# A minibinder for a helical face of a DUF1572 protein

The binder covered a mostly helical surface of a DUF1572 domain-containing protein from Bacillales. There, a helix at the target's N-terminus and a helical stretch from much later in the chain presented aliphatic side chains alongside polar and charged ones. All structures and outcomes described here were predicted by computation, and none was measured at the bench.

Target sequence: MILIKKAMLDNMAKIKKQGDGTLAQLSEAQLLWQPDQNSNSIEILVKHLEGNIRSRSTDFLTTDGEKANRVRDDEFRSDYASKEAIIACWEAAWRQFFAQVNNLSDDDFDREVSLKGATLSVTEALVTQIVHYSGHIGQMMYIGKLVMQDDWQTLSIPKVQ

Starting binder, 63 residues: MDENLAHAVVLLAHNAGNEEVAQAMANMLVKLQKGEVSDEEFREFLKEIAKEYSPDIYKEYFG

The predicted pose of the binder on its target:
């Protein structure tokens, strides 16, 4: 399992850079923009991603992944945050995720954890987190493309820096 | 499990964006750890997921 741990760290660092590039390209007003009443802004996606990572990662091996003190509804409300605050939230979220994975020993990958009262393997919990966060990064990039249109800088295969 | 297969697991989880696929991969990975499936059986499982969800991963890791 040491190889899967390394693969998670290496690939999620590259995938995080797609979110980094999205945040860098957009103005503060664009980060706060909601596409419609049923769609989240990038600010809200970052807040939700941070709330999810913090809940899952805190005492990952010993407590339920859905913390009793999590106020999930607050994650889906705009704080009208500055671009600097949104980026700080983003960086804090990813520091917690990378610490969650990096602190696991090989023996820890054989263990089981709890999420919303259900038992799942450490491996299943981490893979499920990766899918969830990947979806939000995809949403961030989609919003970025909608807002920037022809000014959007390609992030997955950059031709010009 | 070799290093390339470990990368394929993570990249397929990312590209599929599908919780059912993620659970199936995690379950098969646990079976591999327990010796209930072989490395070749696990590789063939991932190859089929890559065919469906990511032509690029299929080409790079299984093609």
């Amino acid at each position: 399992m040491i190889l899967i741990k390394k693969a998670m760290l290496d690939n999620m660092a590259k995938i995080k850079k797609q979110g980094d590039g999205t945040l860098a390209q957009l103005s503060e007003a664009q980060l706060l923009w909601q596409p419609d009443q049923n769609s989240n802004s990038i600010e809200i996606l970052v807040k939700h991603l941070e709330g999810n990572i913090r809940s899952r990662s805190t005492d990952f091996l010993t407590t339920d992944g859905e913390k009793a003190n999590r106020v999930r509804d607050d994650e889906f409300r705009s704080d009208y945050a500055s671009k600097e605050a949104i980026i700080a939230c983003w960086e804090a979220a990813w520091r917690q995720f990378f610490a969650q994975v990096n602190n696991l020993s090989d023996d820890d990958f054989d263990r089981e954890v709890s999420l919303k009262g259900a038992t799942l393997s450490v491996t299943e919990a981490l893979v499920t987190q990766i899918v969830h966060y990947s979806g939000h990064i995809g949403q961030m990039m989609y919003i970025g493309k909608l807002v920037m249109q022809d000014d959007w800088q390609t992030l997955s295969i950059p031709k010009v820096q | 499990m070799d290093e390339n297969l470990a990368h394929a697991v993570v990249l397929l989880a990312h590209n599929a964006g599908n919780e059912e696929v993620a659970q199936a991969m995690a379950n098969m990975l646990v079976k591999l750890q327990k010796g209930e499936v072989s490395d070749e059986e696990f590789r063939e499982f991932l190859k089929e997921i890559a065919k469906e969800y990511s032509p690029d991963i299929y080409k790079e890791y299984f093609g």

Each mutation was made in the binder, and each mutant was built from and compared with the best design so far.

## 1. H7R

H7R gave a poorer predicted binder and was set aside. In the binder's first helix, His7 had rested against target Ala7 and hydrogen-bonded to target Asn11. The arginine mutant could not be placed reliably on the target. A long, charged side chain may have been a poor match for that nearby amide.

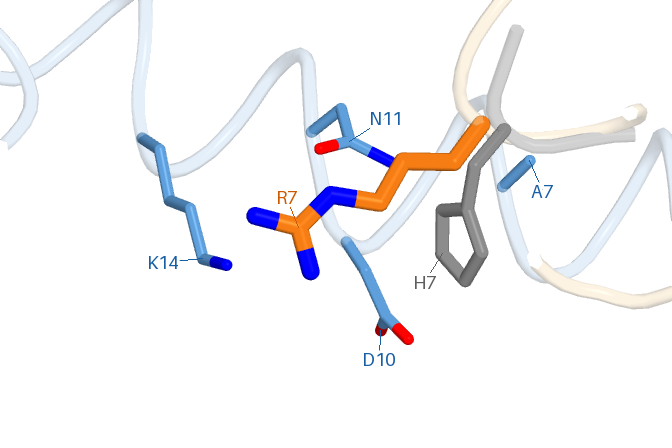
H7R beside target Ala7, Asp10, Asn11 and Lys14, with the old side chain in gray, the new one in orange and target residues in blue. Dashes in these pictures mark polar contacts in a single prediction; the text follows the consensus of the predictions, so the two can differ.

## 2. Q33V

Predicted affinity fell with Q33V, so glutamine stayed. Gln33, in the binder's second helix, had contacted target Met1, whereas the mutant had no dependable binding mode. Valine is shorter, nonpolar and less favorable in a helix, and any of these could have mattered.

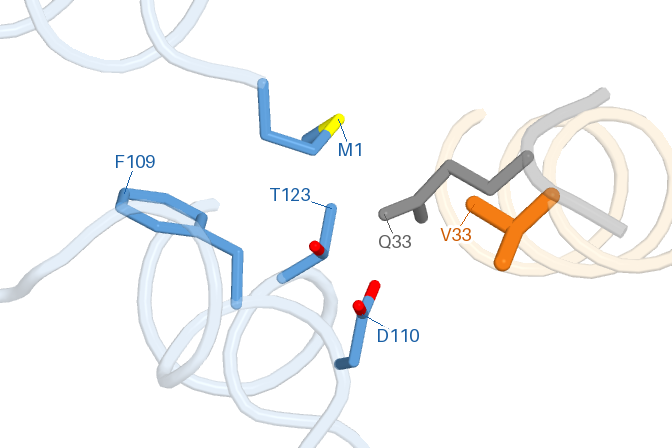
Q33V, overlaid on the earlier design's pose, near target Met1, Phe109, Asp110 and Thr123.

## 3. G17S

G17S left the ranking essentially unchanged and was not kept. Gly17, in a binder loop, had grazed target Val131, and serine grazed target Gly135 instead. Neither appeared close enough to contribute much.

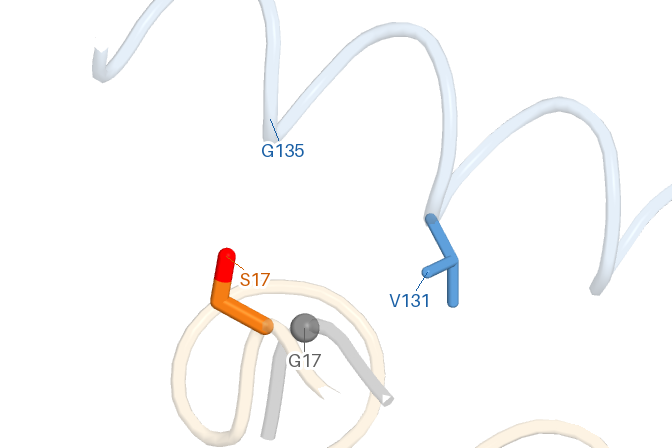
G17S with target Val131 and Gly135.

## 4. A22L

The A22L mutant ranked lower and was dropped. Ala22, in the binder's second helix, had sat against target Val131. With leucine, the binder's placement became uncertain, possibly because there was too little room for a larger side chain.

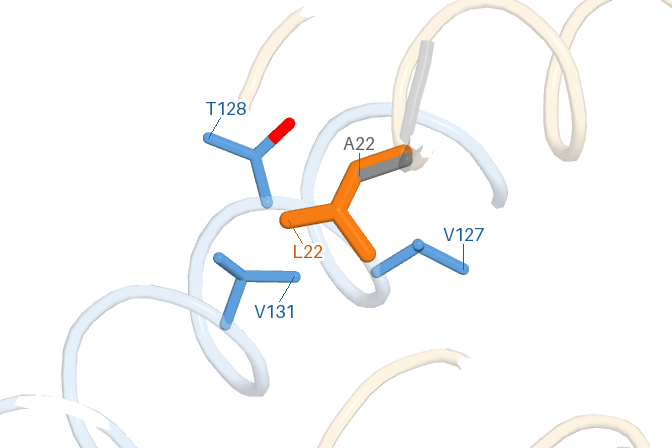
A22L, superimposed on the earlier design's pose, near target Val127, Thr128 and Val131.

## 5. V9F

With V9F the modelled interface improved, making this the best design so far. Val9, in the binder's first helix, had contacted only target Ile4, while phenylalanine reached target Val127 as well. The ring probably helped by spanning nonpolar surface on both target helices. Elsewhere, binder Met1 gained contact with target Ile4, and binder Val30 with target Thr123.

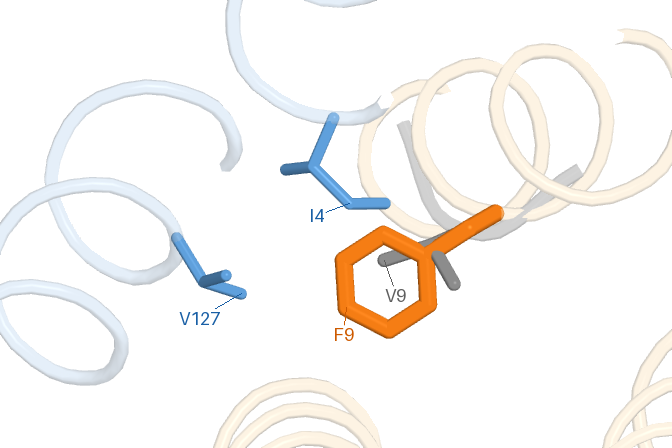
V9F with target Ile4 and Val127.

## 6. F9L

F9L lowered predicted affinity, and Phe9 was retained. Leucine only brushed target Ile4 and Val127, suggesting that a smaller hydrophobic group could not replace the ring. The mutant also lost the contact of binder Met1 with target Ile4, the salt bridge from binder Glu3 to target Lys6, and the hydrogen bond from binder Gln23 to target Glu124.

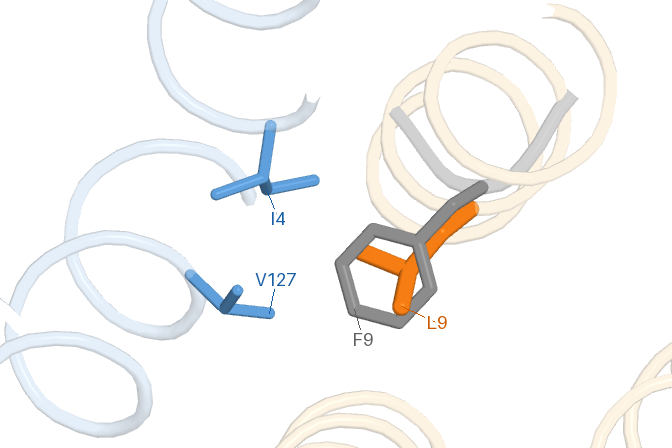
F9L with target Ile4 and Val127.

## 7. A22Y

A22Y produced a far poorer predicted binder and was discarded. Tyrosine replaced the small alanine facing target Val131, and no trustworthy arrangement of the complex emerged. Together with A22L, this suggested that bulk here kept the binder from settling against the target.

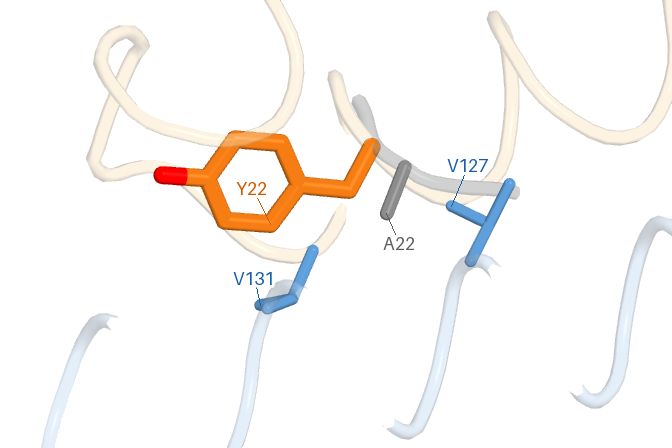
A22Y with target Val127 and Val131.

## 8. H14L

Predicted affinity rose with H14L, which was carried forward alongside V9F. His14, in the binder's first helix, had contacted target Ile15 and Ser134, with a hydrogen bond to the serine. Leucine lay against target Met12 and Ile130 instead, and this hydrophobic fit apparently outweighed the lost bond. Binder Glu60 also gained contact with target Val160, while binder Ala22 lost its packing against target Val131.

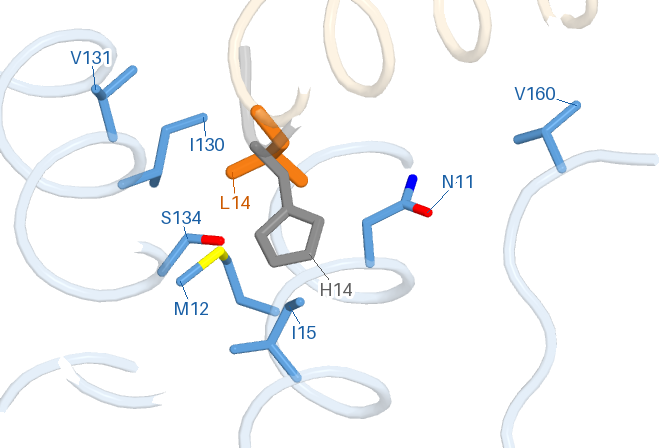
H14L among target residues including Met12, Ile15, Ile130 and Ser134.

## 9. Q33M

The modelled interface deteriorated with Q33M, which was not kept. In the best design so far, binder Gln33 touched target Met1 and hydrogen-bonded to target Thr123 and the backbone of target Phe109. Methionine contacted Met1 and Phe109 but made neither bond. Since both nonpolar replacements ranked lower, the amide was probably what suited this site.

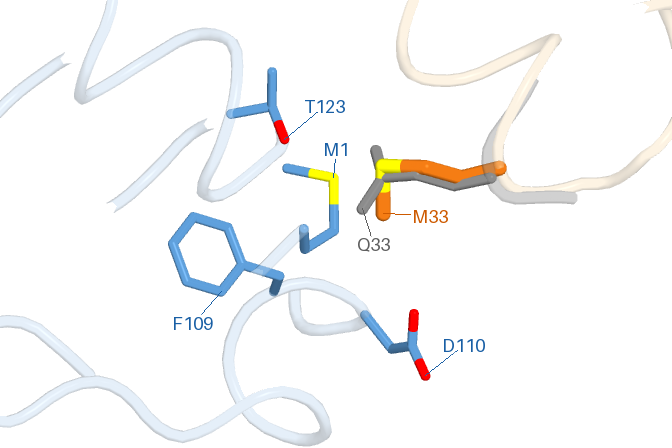
Q33M with target Met1, Phe109, Asp110 and Thr123.

## 10. H7Q

H7Q ranked higher and joined V9F+H14L in the best design so far. Binder His7 had lain against target Ala7 and Asp10 while hydrogen-bonding to target Asn11. Glutamine kept only the hydrogen bond, so the contacts did not explain the gain. Its flexible, neutral amide may have met Asn11 more comfortably than histidine or arginine could.

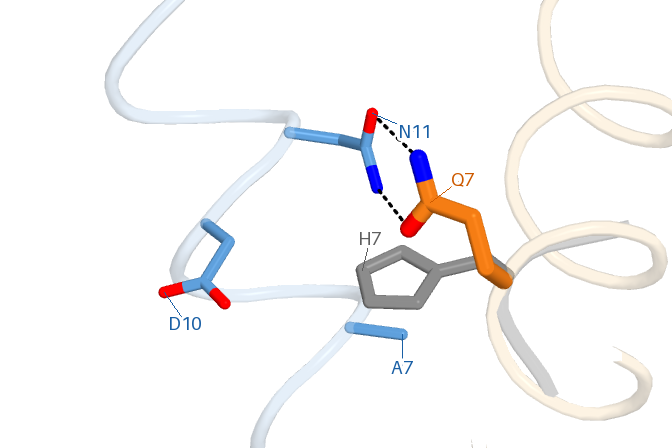
H7Q with target Ala7, Asp10 and Asn11.

## 11. A26Y

Predicted affinity fell sharply with A26Y, and alanine stayed. Ala26, in the binder's second helix, had nestled against target Glu124 and Val127. Tyrosine touched the same residues, but target Thr123 lost both its contact with binder Val30 and its hydrogen bond with binder Gln33. The ring may have propped that part of the helix away from the target.

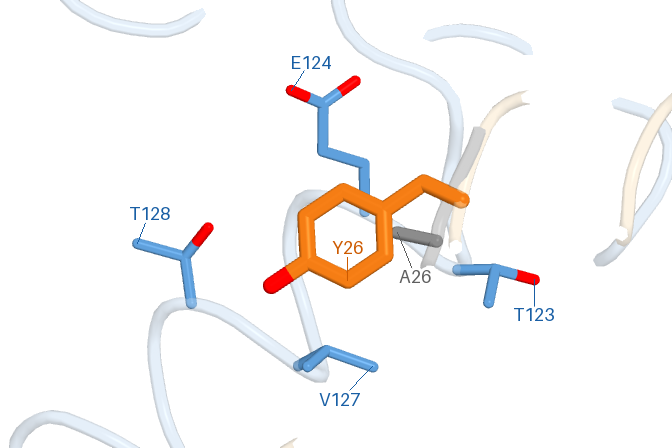
A26Y with target Thr123, Glu124, Val127 and Thr128.

## 12. A26V

The A26V mutant was a poorer predicted binder and was set aside. Valine preserved the contacts with target Glu124 and Val127, yet binder Val30 again parted from target Thr123. Even modest extra bulk seemed to disturb the fit, though less than tyrosine had.

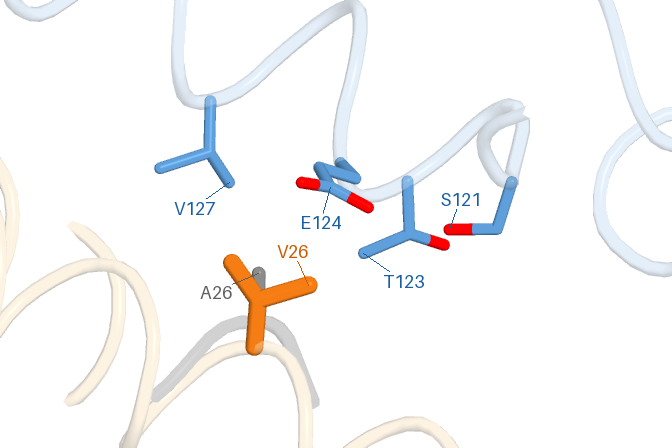
A26V with target Ser121, Thr123, Glu124 and Val127.

## 13. F9V

F9V, a return to the starting residue, ranked far lower, so Phe9 remained. Valine kept contact with target Ile4 but no longer reached target Val127. This supported the idea that bridging the two target helices mattered, even with Gln7 and Leu14 in the binder.

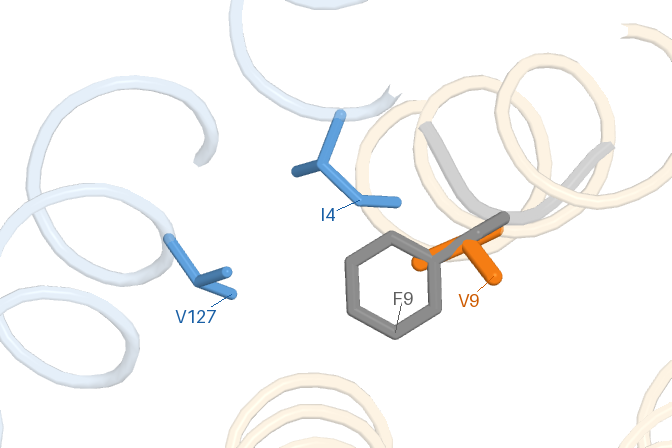
F9V with target Ile4 and Val127.

## 14. E60N

Predicted affinity held about level with E60N, which was not adopted. Despite the earlier contact with target Val160, Glu60 in the binder's fourth helix now had no consistent target partner, and neither did asparagine. That probably explained why removing the charge mattered little.

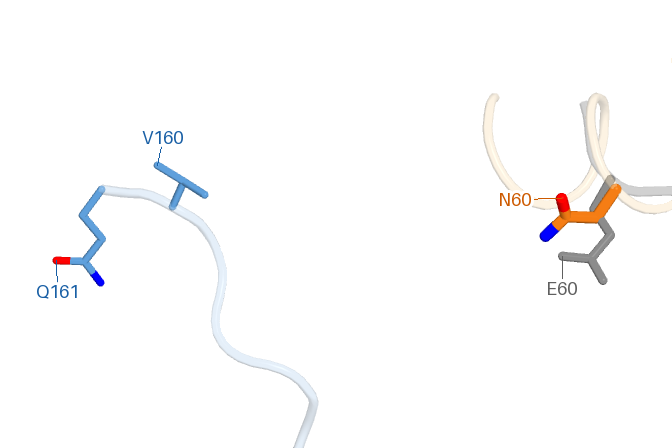
E60N with target Val160 and Gln161.

## 15. A13L

A13L ranked about the same and was not carried forward. Ala13, in the binder's first helix, had only skimmed target Val127 and Val131, whereas leucine packed against both and against target Ile130. The contacts did not explain why this extra packing brought no gain.

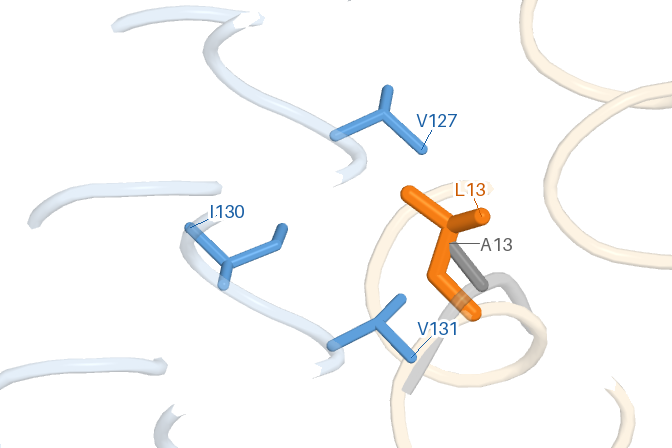
A13L with target Val127, Ile130 and Val131.

## 16. A22S

A22S made little difference to the modelled interface, and alanine was retained. Both side chains made only glancing contact with target Val127 and Val131. Set beside leucine and tyrosine, serine suggested that small size mattered more here than polarity.

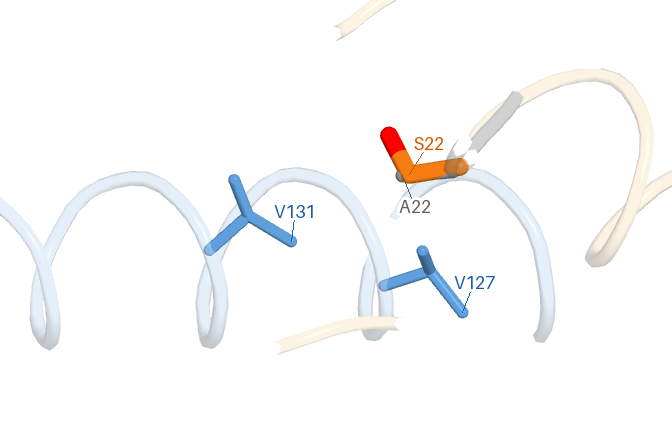
A22S with target Val127 and Val131.

## The final design

The best design overall was H7Q+V9F+H14L. It ranked far higher than the start, and its interface was predicted with confidence.

Final sequence: MDENLAQAFVLLALNAGNEEVAQAMANMLVKLQKGEVSDEEFREFLKEIAKEYSPDIYKEYFG

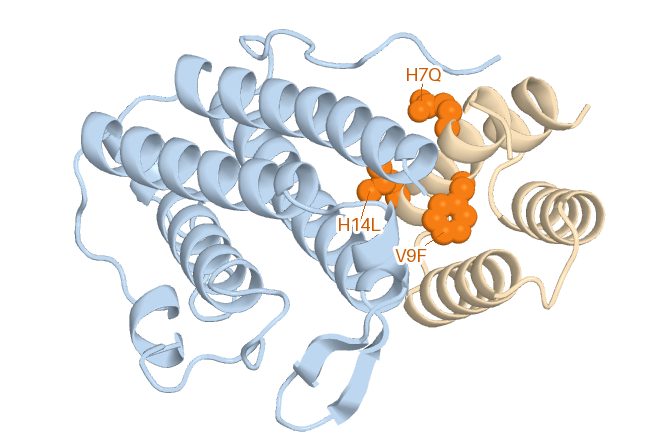
The whole final complex, with the target in pale blue, the binder in pale orange and the side chains from H7Q+V9F+H14L as orange spheres.

## What this target wants from a binder

On the binder's first helix, the predictions favored an aromatic ring at position 9, spanning target Ile4 and Val127, and leucine at position 14, which in the final model met target Met12, Ile15 and Ile130. Binder Ala6, Val10 and Leu29 supplied further packing, although they were never varied.

For polar contacts, the predictions favored glutamine at binder position 7, bonded to target Asn11, and at position 33, bonded to target Thr123 and the Phe109 backbone. The final model also paired binder Glu3 with target Lys6 and binder Gln23 with target Glu124, though neither was tested by mutation.

On the binder's second helix, small side chains fared best: alanine at position 26, and alanine or serine at position 22. The mutations tried at positions 13, 17 and 60 made little difference. The predictions argued against larger residues at 22 or 26, valine or leucine at 9, arginine at 7, and nonpolar replacements for the amide at 33.